Improving a three-helix minibinder against a bacterial resolvase HTH domain-containing protein, one step at a time

The target is a resolvase HTH domain-containing protein from Bacteria, possibly one domain of it: MTPQEAKTILDFLADGVNPETGEVLSGQNLYNQPRIIRALFLASSALEVRTRKEMKKKGLPANAGKPWSEEEDNRLLAAYDGGLPIPELAEAHGRTRSAISSRLVKFGRLEEDAAVSRRA

The starting binder is a minibinder of 74 residues: PGFKSPEDVIRAVDKIYELAEKEGLDPSVAALMIIVAVLSYQAKTDPSLRGILTSAREELAEVLAEFEREKANQ

Computed backbone of the complex, before any changes:
């Protein structure tokens, strides 16, 4: 069970809804209690924070290792030619800085030596 | 744990937050304990929740075992 899955379950429970079926839960007296409402809210917030931390700790951008499409290549080149620096390109494309530099070298926007120097 | 009334769940939730503050539990661990408490109560009347409850208990057991190992190393 991931923190994101756990947060989804908590959000359904806070609404008094069965997270498996989508139907209204029986025993609604529990979900009207101020202590329970506050506890479920705090728990959901904690899991949101944990989810953000785990994404940062894993260190892998969302698209790392995925093949490049022509559409994504065009977005990369347009943004680079528009002056976006490599760290921002990496974030925008969900890829490592090394992947961005290598792709720009392939399209002739960077020289091989400059790309290596920036990755160090 | 098995709960017979909403009041039992409320007491468990209060105890979970007290324990988390006292022992320095990660807030996400406390959240998982709350999921188990609420589902333990709700699954008594809704068997469709038993799969999610089992998964939450297994995850909680793993996380608590890790916490106890870290605490023992201090």

Every structure here is a computed model, and every reported effect on binding comes from a computational interface score, not from an experiment.

1. For this binder, V13Y together with P27V is predicted to hinder binding relative to the incumbent, the best design so far, which therefore stays. In the incumbent, binder Val13 lies in the first helix against target Ile36, while Pro27, in the second helix, only grazes target Ala46. The model gives the variant no reliable placement, so its new contacts cannot be read. Tyrosine's extra bulk may be a poor fit where valine sits, but the pair leaves the blame unassigned.

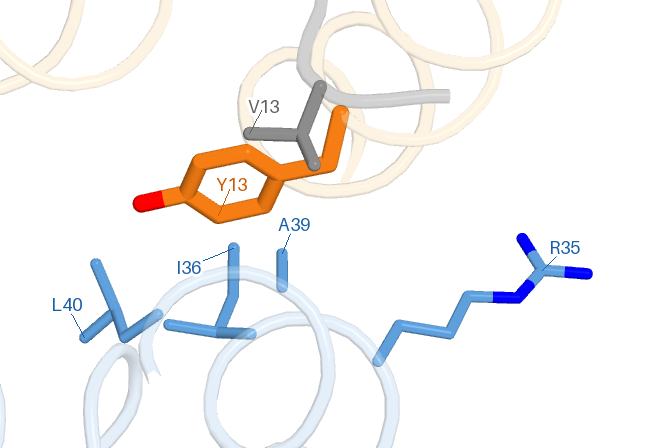
Close-up of V13Y, laid onto the earlier design's pose, with the old side chain in gray, the new one in orange and target residues Arg35, Ile36, Ala39 and Leu40 in blue. Each close-up shows one of several predicted models, with close polar atoms joined by dashes; the discussion ignores those that don't recur across predictions.

2. Note: A12G plus I35L is expected to strengthen the complex with the target by a large margin, and this design becomes the incumbent. Binder residue 12, in the first helix, has no lasting contact with the target before or after. Residue 35, in the second helix, rests on target Ala6 and Leu10 both as isoleucine and as leucine. Elsewhere, Tyr17 loses its hydrogen bond to the backbone of target Ala39, and Val38 loses its packing on target Leu13. The listed contacts therefore do not explain the gain.

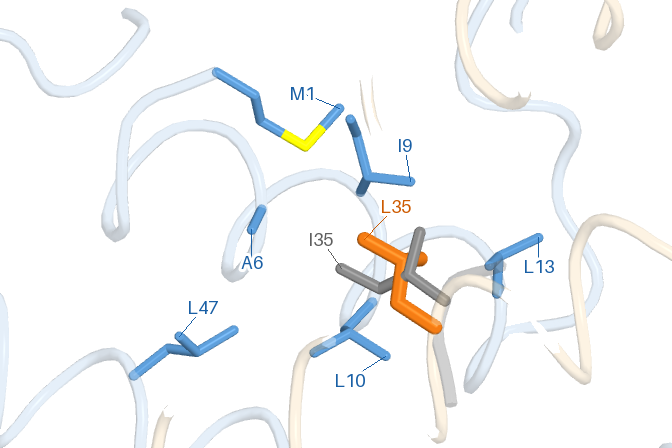
Close-up of I35L beside target residues Met1, Ala6, Ile9, Leu10, Leu13 and Leu47.

3. With Y17F and S48E, binding is predicted to come out weaker than for the incumbent, which is kept. Binder Tyr17, in the first helix, only brushes target Ala39 and Leu42; Phe17 packs against both. At the third helix, Ser48 hydrogen-bonds to target Asn18, whereas Glu48 leans on target Thr21 instead. Binder Asp46 also gains a hydrogen bond to the backbone of target Ser26. The lost polar link to Asn18 may matter, though the two substitutions cannot be separated.

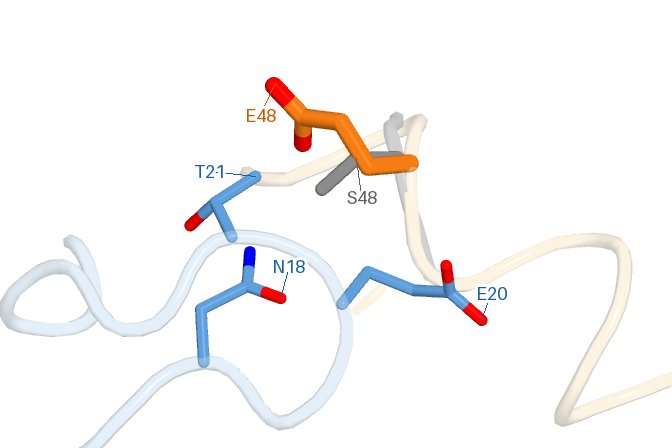
Close-up of S48E, combined here with Y17F, beside target residues Asn18, Glu20 and Thr21.

4. For this binder, Y41F combined with S48E is predicted to hinder binding severely, so the incumbent stands. Binder Tyr41, in the second helix, packs on target Leu30; Phe41 touches both Leu30 and Gln28. Glu48 again swaps the hydrogen bond to target Asn18 for contact with Thr21. Three contacts appear elsewhere: binder Ser28 hydrogen-bonds to target Arg50, Leu32 packs on Leu47, and Ser55 packs on Met1. Apart from the lost link to Asn18, the contacts give no reason for so large a drop.

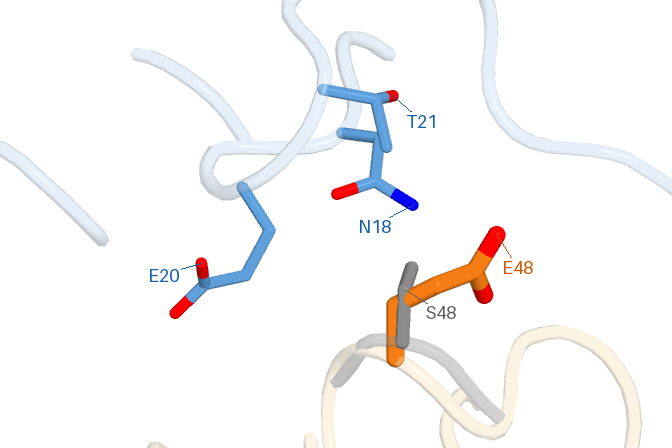
Close-up of S48E, combined here with Y41F, beside target residues Asn18, Glu20 and Thr21.

5. Note: Q42L with D46H is expected to weaken the complex with the target greatly, and the incumbent remains. Binder Gln42, late in the second helix, packs on target Leu25 and Tyr31 and hydrogen-bonds to Tyr31 and to the backbone of Ser26. Asp46, in the following loop, hydrogen-bonds to Ser26. The variant's pose is too uncertain to show what replaces these contacts. One likely cost is that leucine's side chain cannot form glutamine's hydrogen bonds, but the part played by D46H is unresolved.

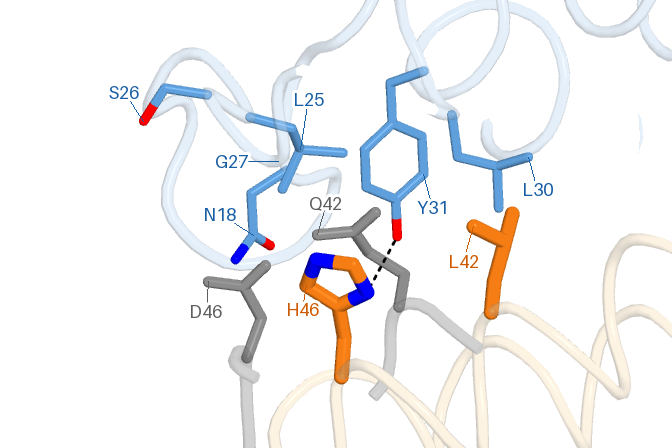
Close-up of Q42L and D46H beside target residues Asn18, Leu25, Ser26, Gly27, Leu30 and Tyr31.

6. With Y17F and D46H, binding is predicted to come out stronger than for the incumbent, and the new design takes its place. Phe17 packs on target Ala39 and Leu42, which Tyr17 hardly reaches. His46 gives up Asp46's hydrogen bond to target Ser26 and packs on Leu25. Binder Leu32, Ser55 and Val63 also gain contacts with target Leu47, Met1 and Arg50, respectively. Phenylalanine, lacking tyrosine's hydroxyl, plausibly suits the nonpolar pair Ala39 and Leu42, though neither substitution earns the credit alone.

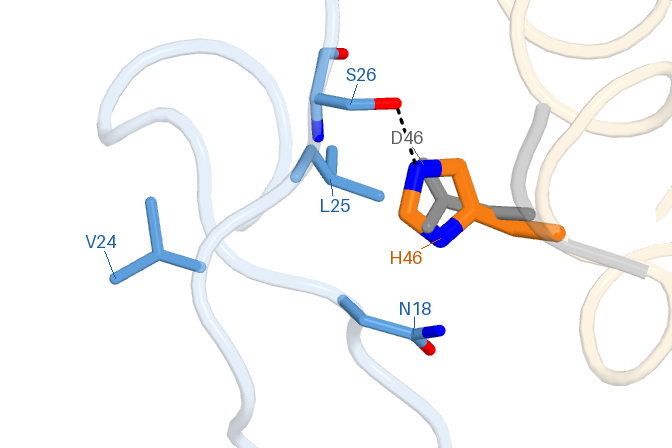
Close-up of D46H beside target residues Asn18, Val24, Leu25 and Ser26.

7. For this binder, L39F alongside E59L is predicted to hinder binding badly, leaving the incumbent in place. Binder Leu39, in the second helix, packs on target Leu13, and Glu59, in the third, packs on target Met1. No trustworthy pose is available for the variant, so the fate of both contacts is unknown. Phenylalanine may be too large for leucine's place, but E59L could equally contribute.

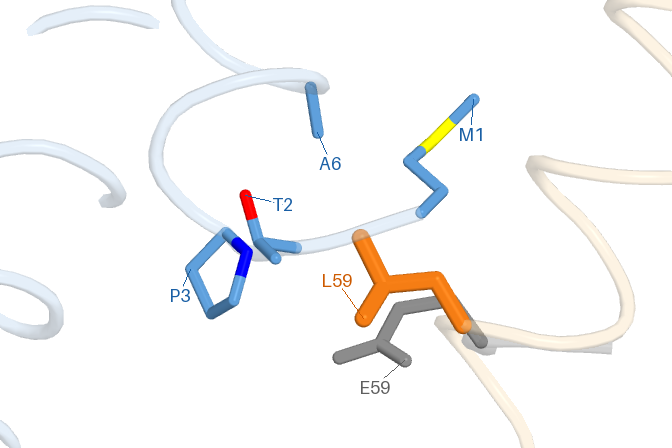
Close-up of E59L beside target residues Met1, Thr2, Pro3 and Ala6.

8. Note: Q42S plus S48E is expected to strengthen the complex with the target, and the result becomes the incumbent. Binder Gln42 packs on and hydrogen-bonds to target Tyr31; the shorter Ser42 hydrogen-bonds to both Tyr31 and Gln28. Glu48 keeps Ser48's hydrogen bond to target Asn18 and adds packing on Glu20 and Thr21. Binder Pro6 gains contact with target Asn29, and Val38 gains packing on Leu30 and a hydrogen bond from its backbone to Tyr31, while Leu49 loses Asn18. Keeping polar contacts at both changed positions may help, but their shares are unknown.

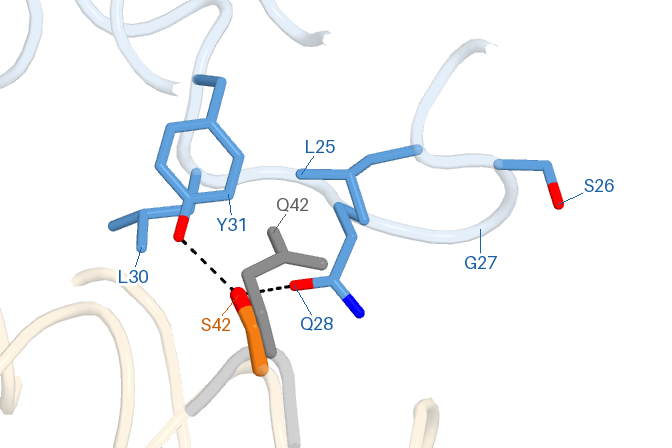
Close-up of Q42S beside target residues Leu25, Ser26, Gly27, Gln28, Leu30 and Tyr31.

9. With L32F and Y41F, binding is predicted to come out far weaker than for the incumbent, which is retained. Both positions are in the second helix: binder Leu32 packs on target Leu47, and Tyr41 on target Leu30. The model cannot place the variant dependably, so no replacement contacts can be described. Added bulk at 32 and the missing hydroxyl at 41 are both possible causes.

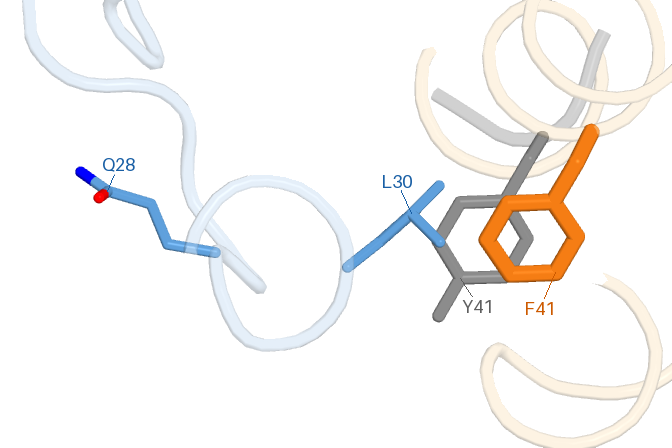
Close-up of Y41F beside target residues Gln28 and Leu30.

10. For this binder, E48S together with V63L is predicted to be binding-neutral, so the incumbent carries on unchanged. Ser48 retains the hydrogen bond to target Asn18 and the packing on Glu20, losing only Thr21. In the third helix, residue 63 packs on target Arg50 as valine or leucine. Binder Leu49 gains contact with Asn18, while Ser28 loses Arg50. The preserved polar link to Asn18 fits the level result.

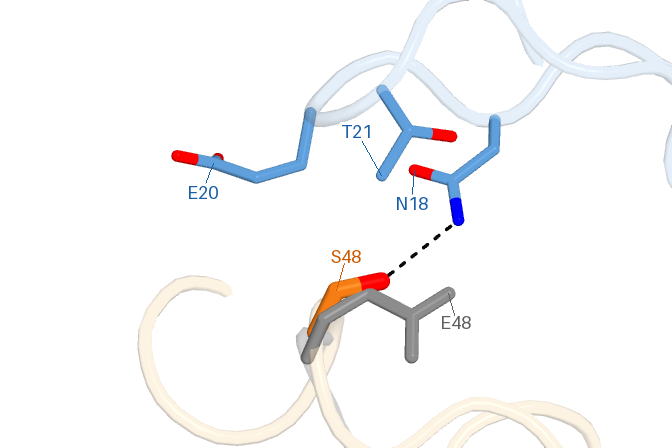
Close-up of E48S beside target residues Asn18, Glu20 and Thr21.

11. Note: E48Q with E59K is expected to weaken the complex with the target, and the incumbent holds. Gln48 only skims target Asn18 and Glu20, without Glu48's hydrogen bond to Asn18. Lys59 still packs on target Met1, as Glu59 does. Also gone are binder Leu32's contact with target Leu47, Leu49's with Pro19, and the hydrogen bond from Val38's backbone to Tyr31. Losing the polar contact at 48 is a plausible cause, though the reversed charge at 59 is not excluded.

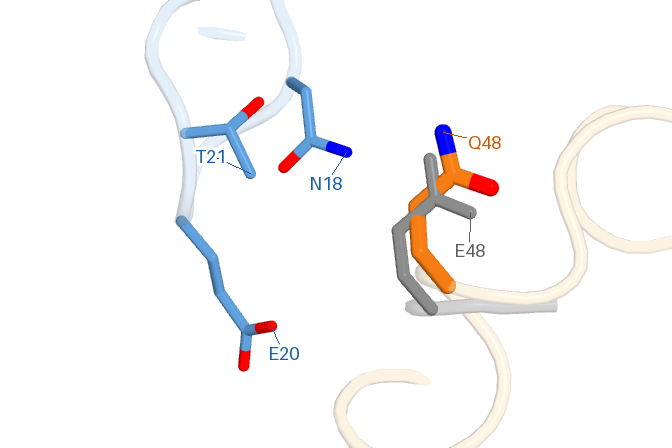
Close-up of E48Q beside target residues Asn18, Glu20 and Thr21.

12. With H46S and S55T, binding is predicted to come out weaker than for the incumbent, which stays. Binder His46 packs on target Leu25 and Gln28; Ser46 hydrogen-bonds to Gln28 but no longer covers Leu25. Residue 55 packs on target Met1 in either form. Leu49 gains target Glu20, but Leu32 loses Leu47, Val63 loses Arg50, and Glu66 loses its salt bridge with Arg50. Serine's smaller size may leave Leu25 less well covered.

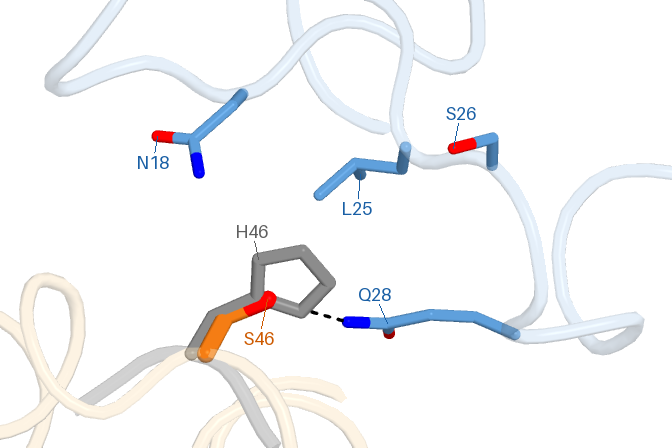
Close-up of H46S beside target residues Asn18, Leu25, Ser26 and Gln28.

13. For this binder, L32F combined with L35W is predicted to hinder binding strongly, and the incumbent is kept. Binder Leu32 packs on target Leu47, and Leu35 on target Ala6 and Leu10. With no dependable pose for the variant, what follows is unclear. Two larger aromatic side chains may overfill this part of the second helix's contact surface.

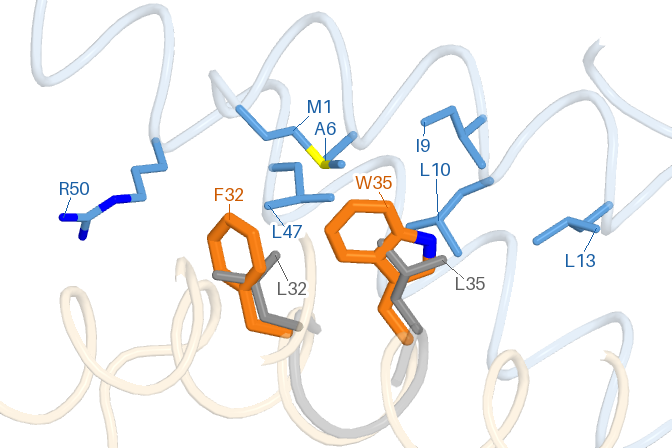
Close-up of L32F and L35W beside target residues Met1, Ala6, Ile9, Leu10, Leu13, Leu47 and Arg50.

14. Note: V13I plus K15R is expected to weaken the complex with the target, so the incumbent remains. Ile13 packs on target Ala39, where Val13 merely grazes Ala39 and Ile36. Residue 15 has no lasting target contact in either form. Binder Val9 gains Ile36 and His46 gains Ser26, but Ile10 loses Gln33, Phe17 loses Leu42, and Leu32 loses Leu47. Isoleucine's added size may disturb neighboring contacts, though the model does not settle this.

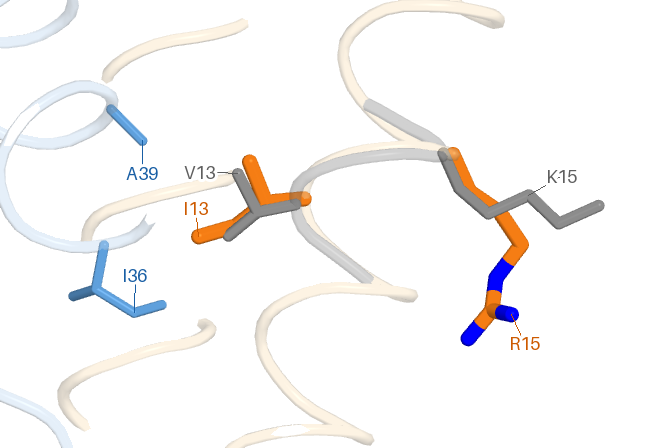
Close-up of V13I and K15R beside target residues Ile36 and Ala39.

15. With H46T and E48L, binding is predicted to come out much weaker than for the incumbent, which is retained. Thr46 hydrogen-bonds to target Gln28 but loses His46's packing on Leu25. Leu48 has only slight contact with target Asn18, Glu20 and Thr21. Binder Ser42 gains packing on Tyr31. Leucine's nonpolar side chain cannot replace Glu48's hydrogen bond to Asn18, a likely part of the loss.

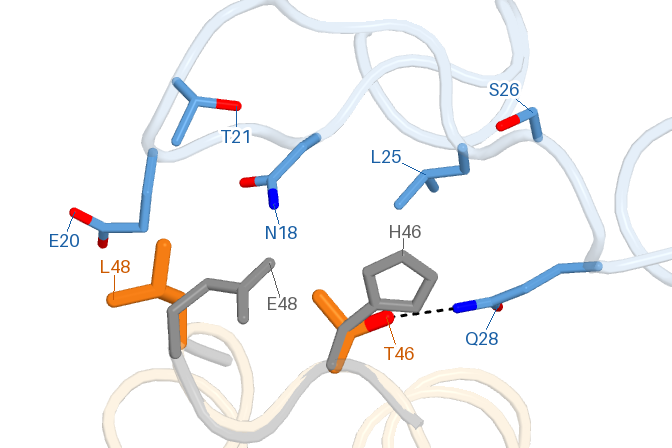
Close-up of H46T and E48L beside target residues Asn18, Glu20, Thr21, Leu25, Ser26 and Gln28.

16. For this binder, I34M alongside T45F is predicted to hinder binding heavily, and the incumbent stands. Binder Ile34 packs on target Ala39 and Ala43, while Thr45, near the end of the second helix, hydrogen-bonds to target Gln28. The variant has no reliable modelled pose. Phenylalanine's side chain cannot make threonine's hydrogen bond, which may contribute, but I34M is equally untested on its own.

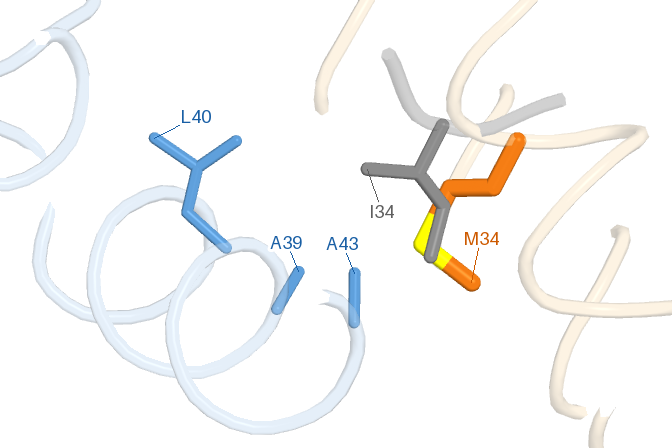
Close-up of I34M, laid onto the earlier design's pose, beside target residues Ala39, Leu40 and Ala43.

17. Note: L35I with I52L is expected to weaken the complex with the target sharply, and the incumbent is unchanged. Ile35 still packs on target Ala6 and Leu10 and adds Ile9. In the third helix, Leu52 keeps target Pro19 but loses Ile9 and Glu20. Binder Asp26 gains a salt bridge with Arg50, and Glu59 a hydrogen bond to the backbone of Met1. Leu32 loses Leu47, Ile34 loses Ala43, and Val38's backbone loses its hydrogen bond to Tyr31. The poorer contact at 52 may matter, but this mixed picture does not explain the size of the drop.

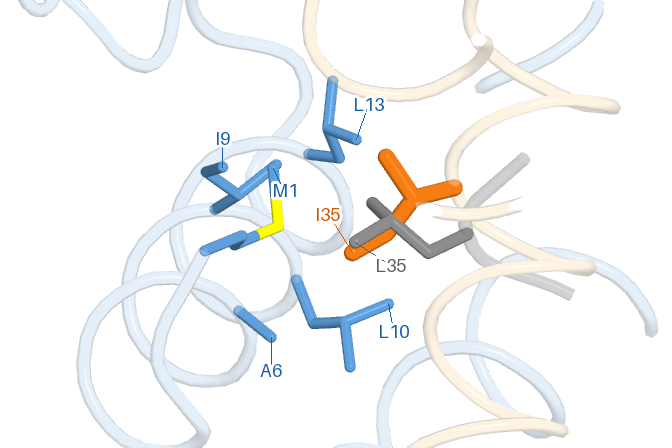
Close-up of L35I beside target residues Met1, Ala6, Ile9, Leu10 and Leu13.

The overall best is the design from step 8, predicted to bind far better than the start. It carries A12G, Y17F, I35L, Q42S, D46H and S48E: PGFKSPEDVIRGVDKIFELAEKEGLDPSVAALMILVAVLSYSAKTHPELRGILTSAREELAEVLAEFEREKANQ

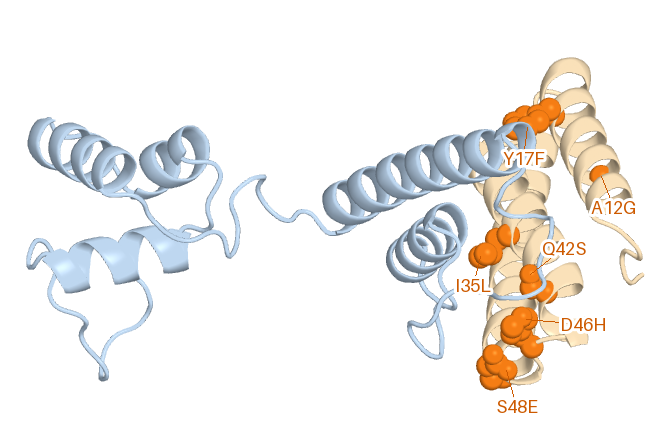
The whole final complex, with the target in pale blue, the binder in pale orange and the side chains that differ from the start as orange spheres.

What this target wants from a binder, as far as the predictions go, is a snug nonpolar second helix with polar contacts near its end. Leu32, Ile34, Leu35 and Leu39 face target Leu47, Ala39, Ala43, Ala6, Leu10 and Leu13. The predictions favor keeping these aliphatic side chains and avoiding larger aromatic ones at 32, 35 and 39. At 35 they lean toward leucine over isoleucine, although each comparison includes a second change.

In the first helix, valine is the safest choice at 13, and phenylalanine at 17 suits Ala39 and Leu42, though it appears in one weaker pair as well as a stronger one. Tyrosine is the better bet at 41, since both pairs containing Y41F are predicted to be much weaker.

Position 42 favors a polar side chain able to reach Tyr31, with serine workable and leucine best avoided. Threonine at 45 offers a hydrogen bond to Gln28. Histidine at 46 covers Leu25 and appears preferable to serine or threonine. At 48, the useful feature seems to be a hydrogen bond to Asn18: glutamate or serine can supply it, while glutamine and leucine do not in these models. Isoleucine at 52 is worth keeping. Because every step joins two substitutions, these remain tendencies, not isolated effects.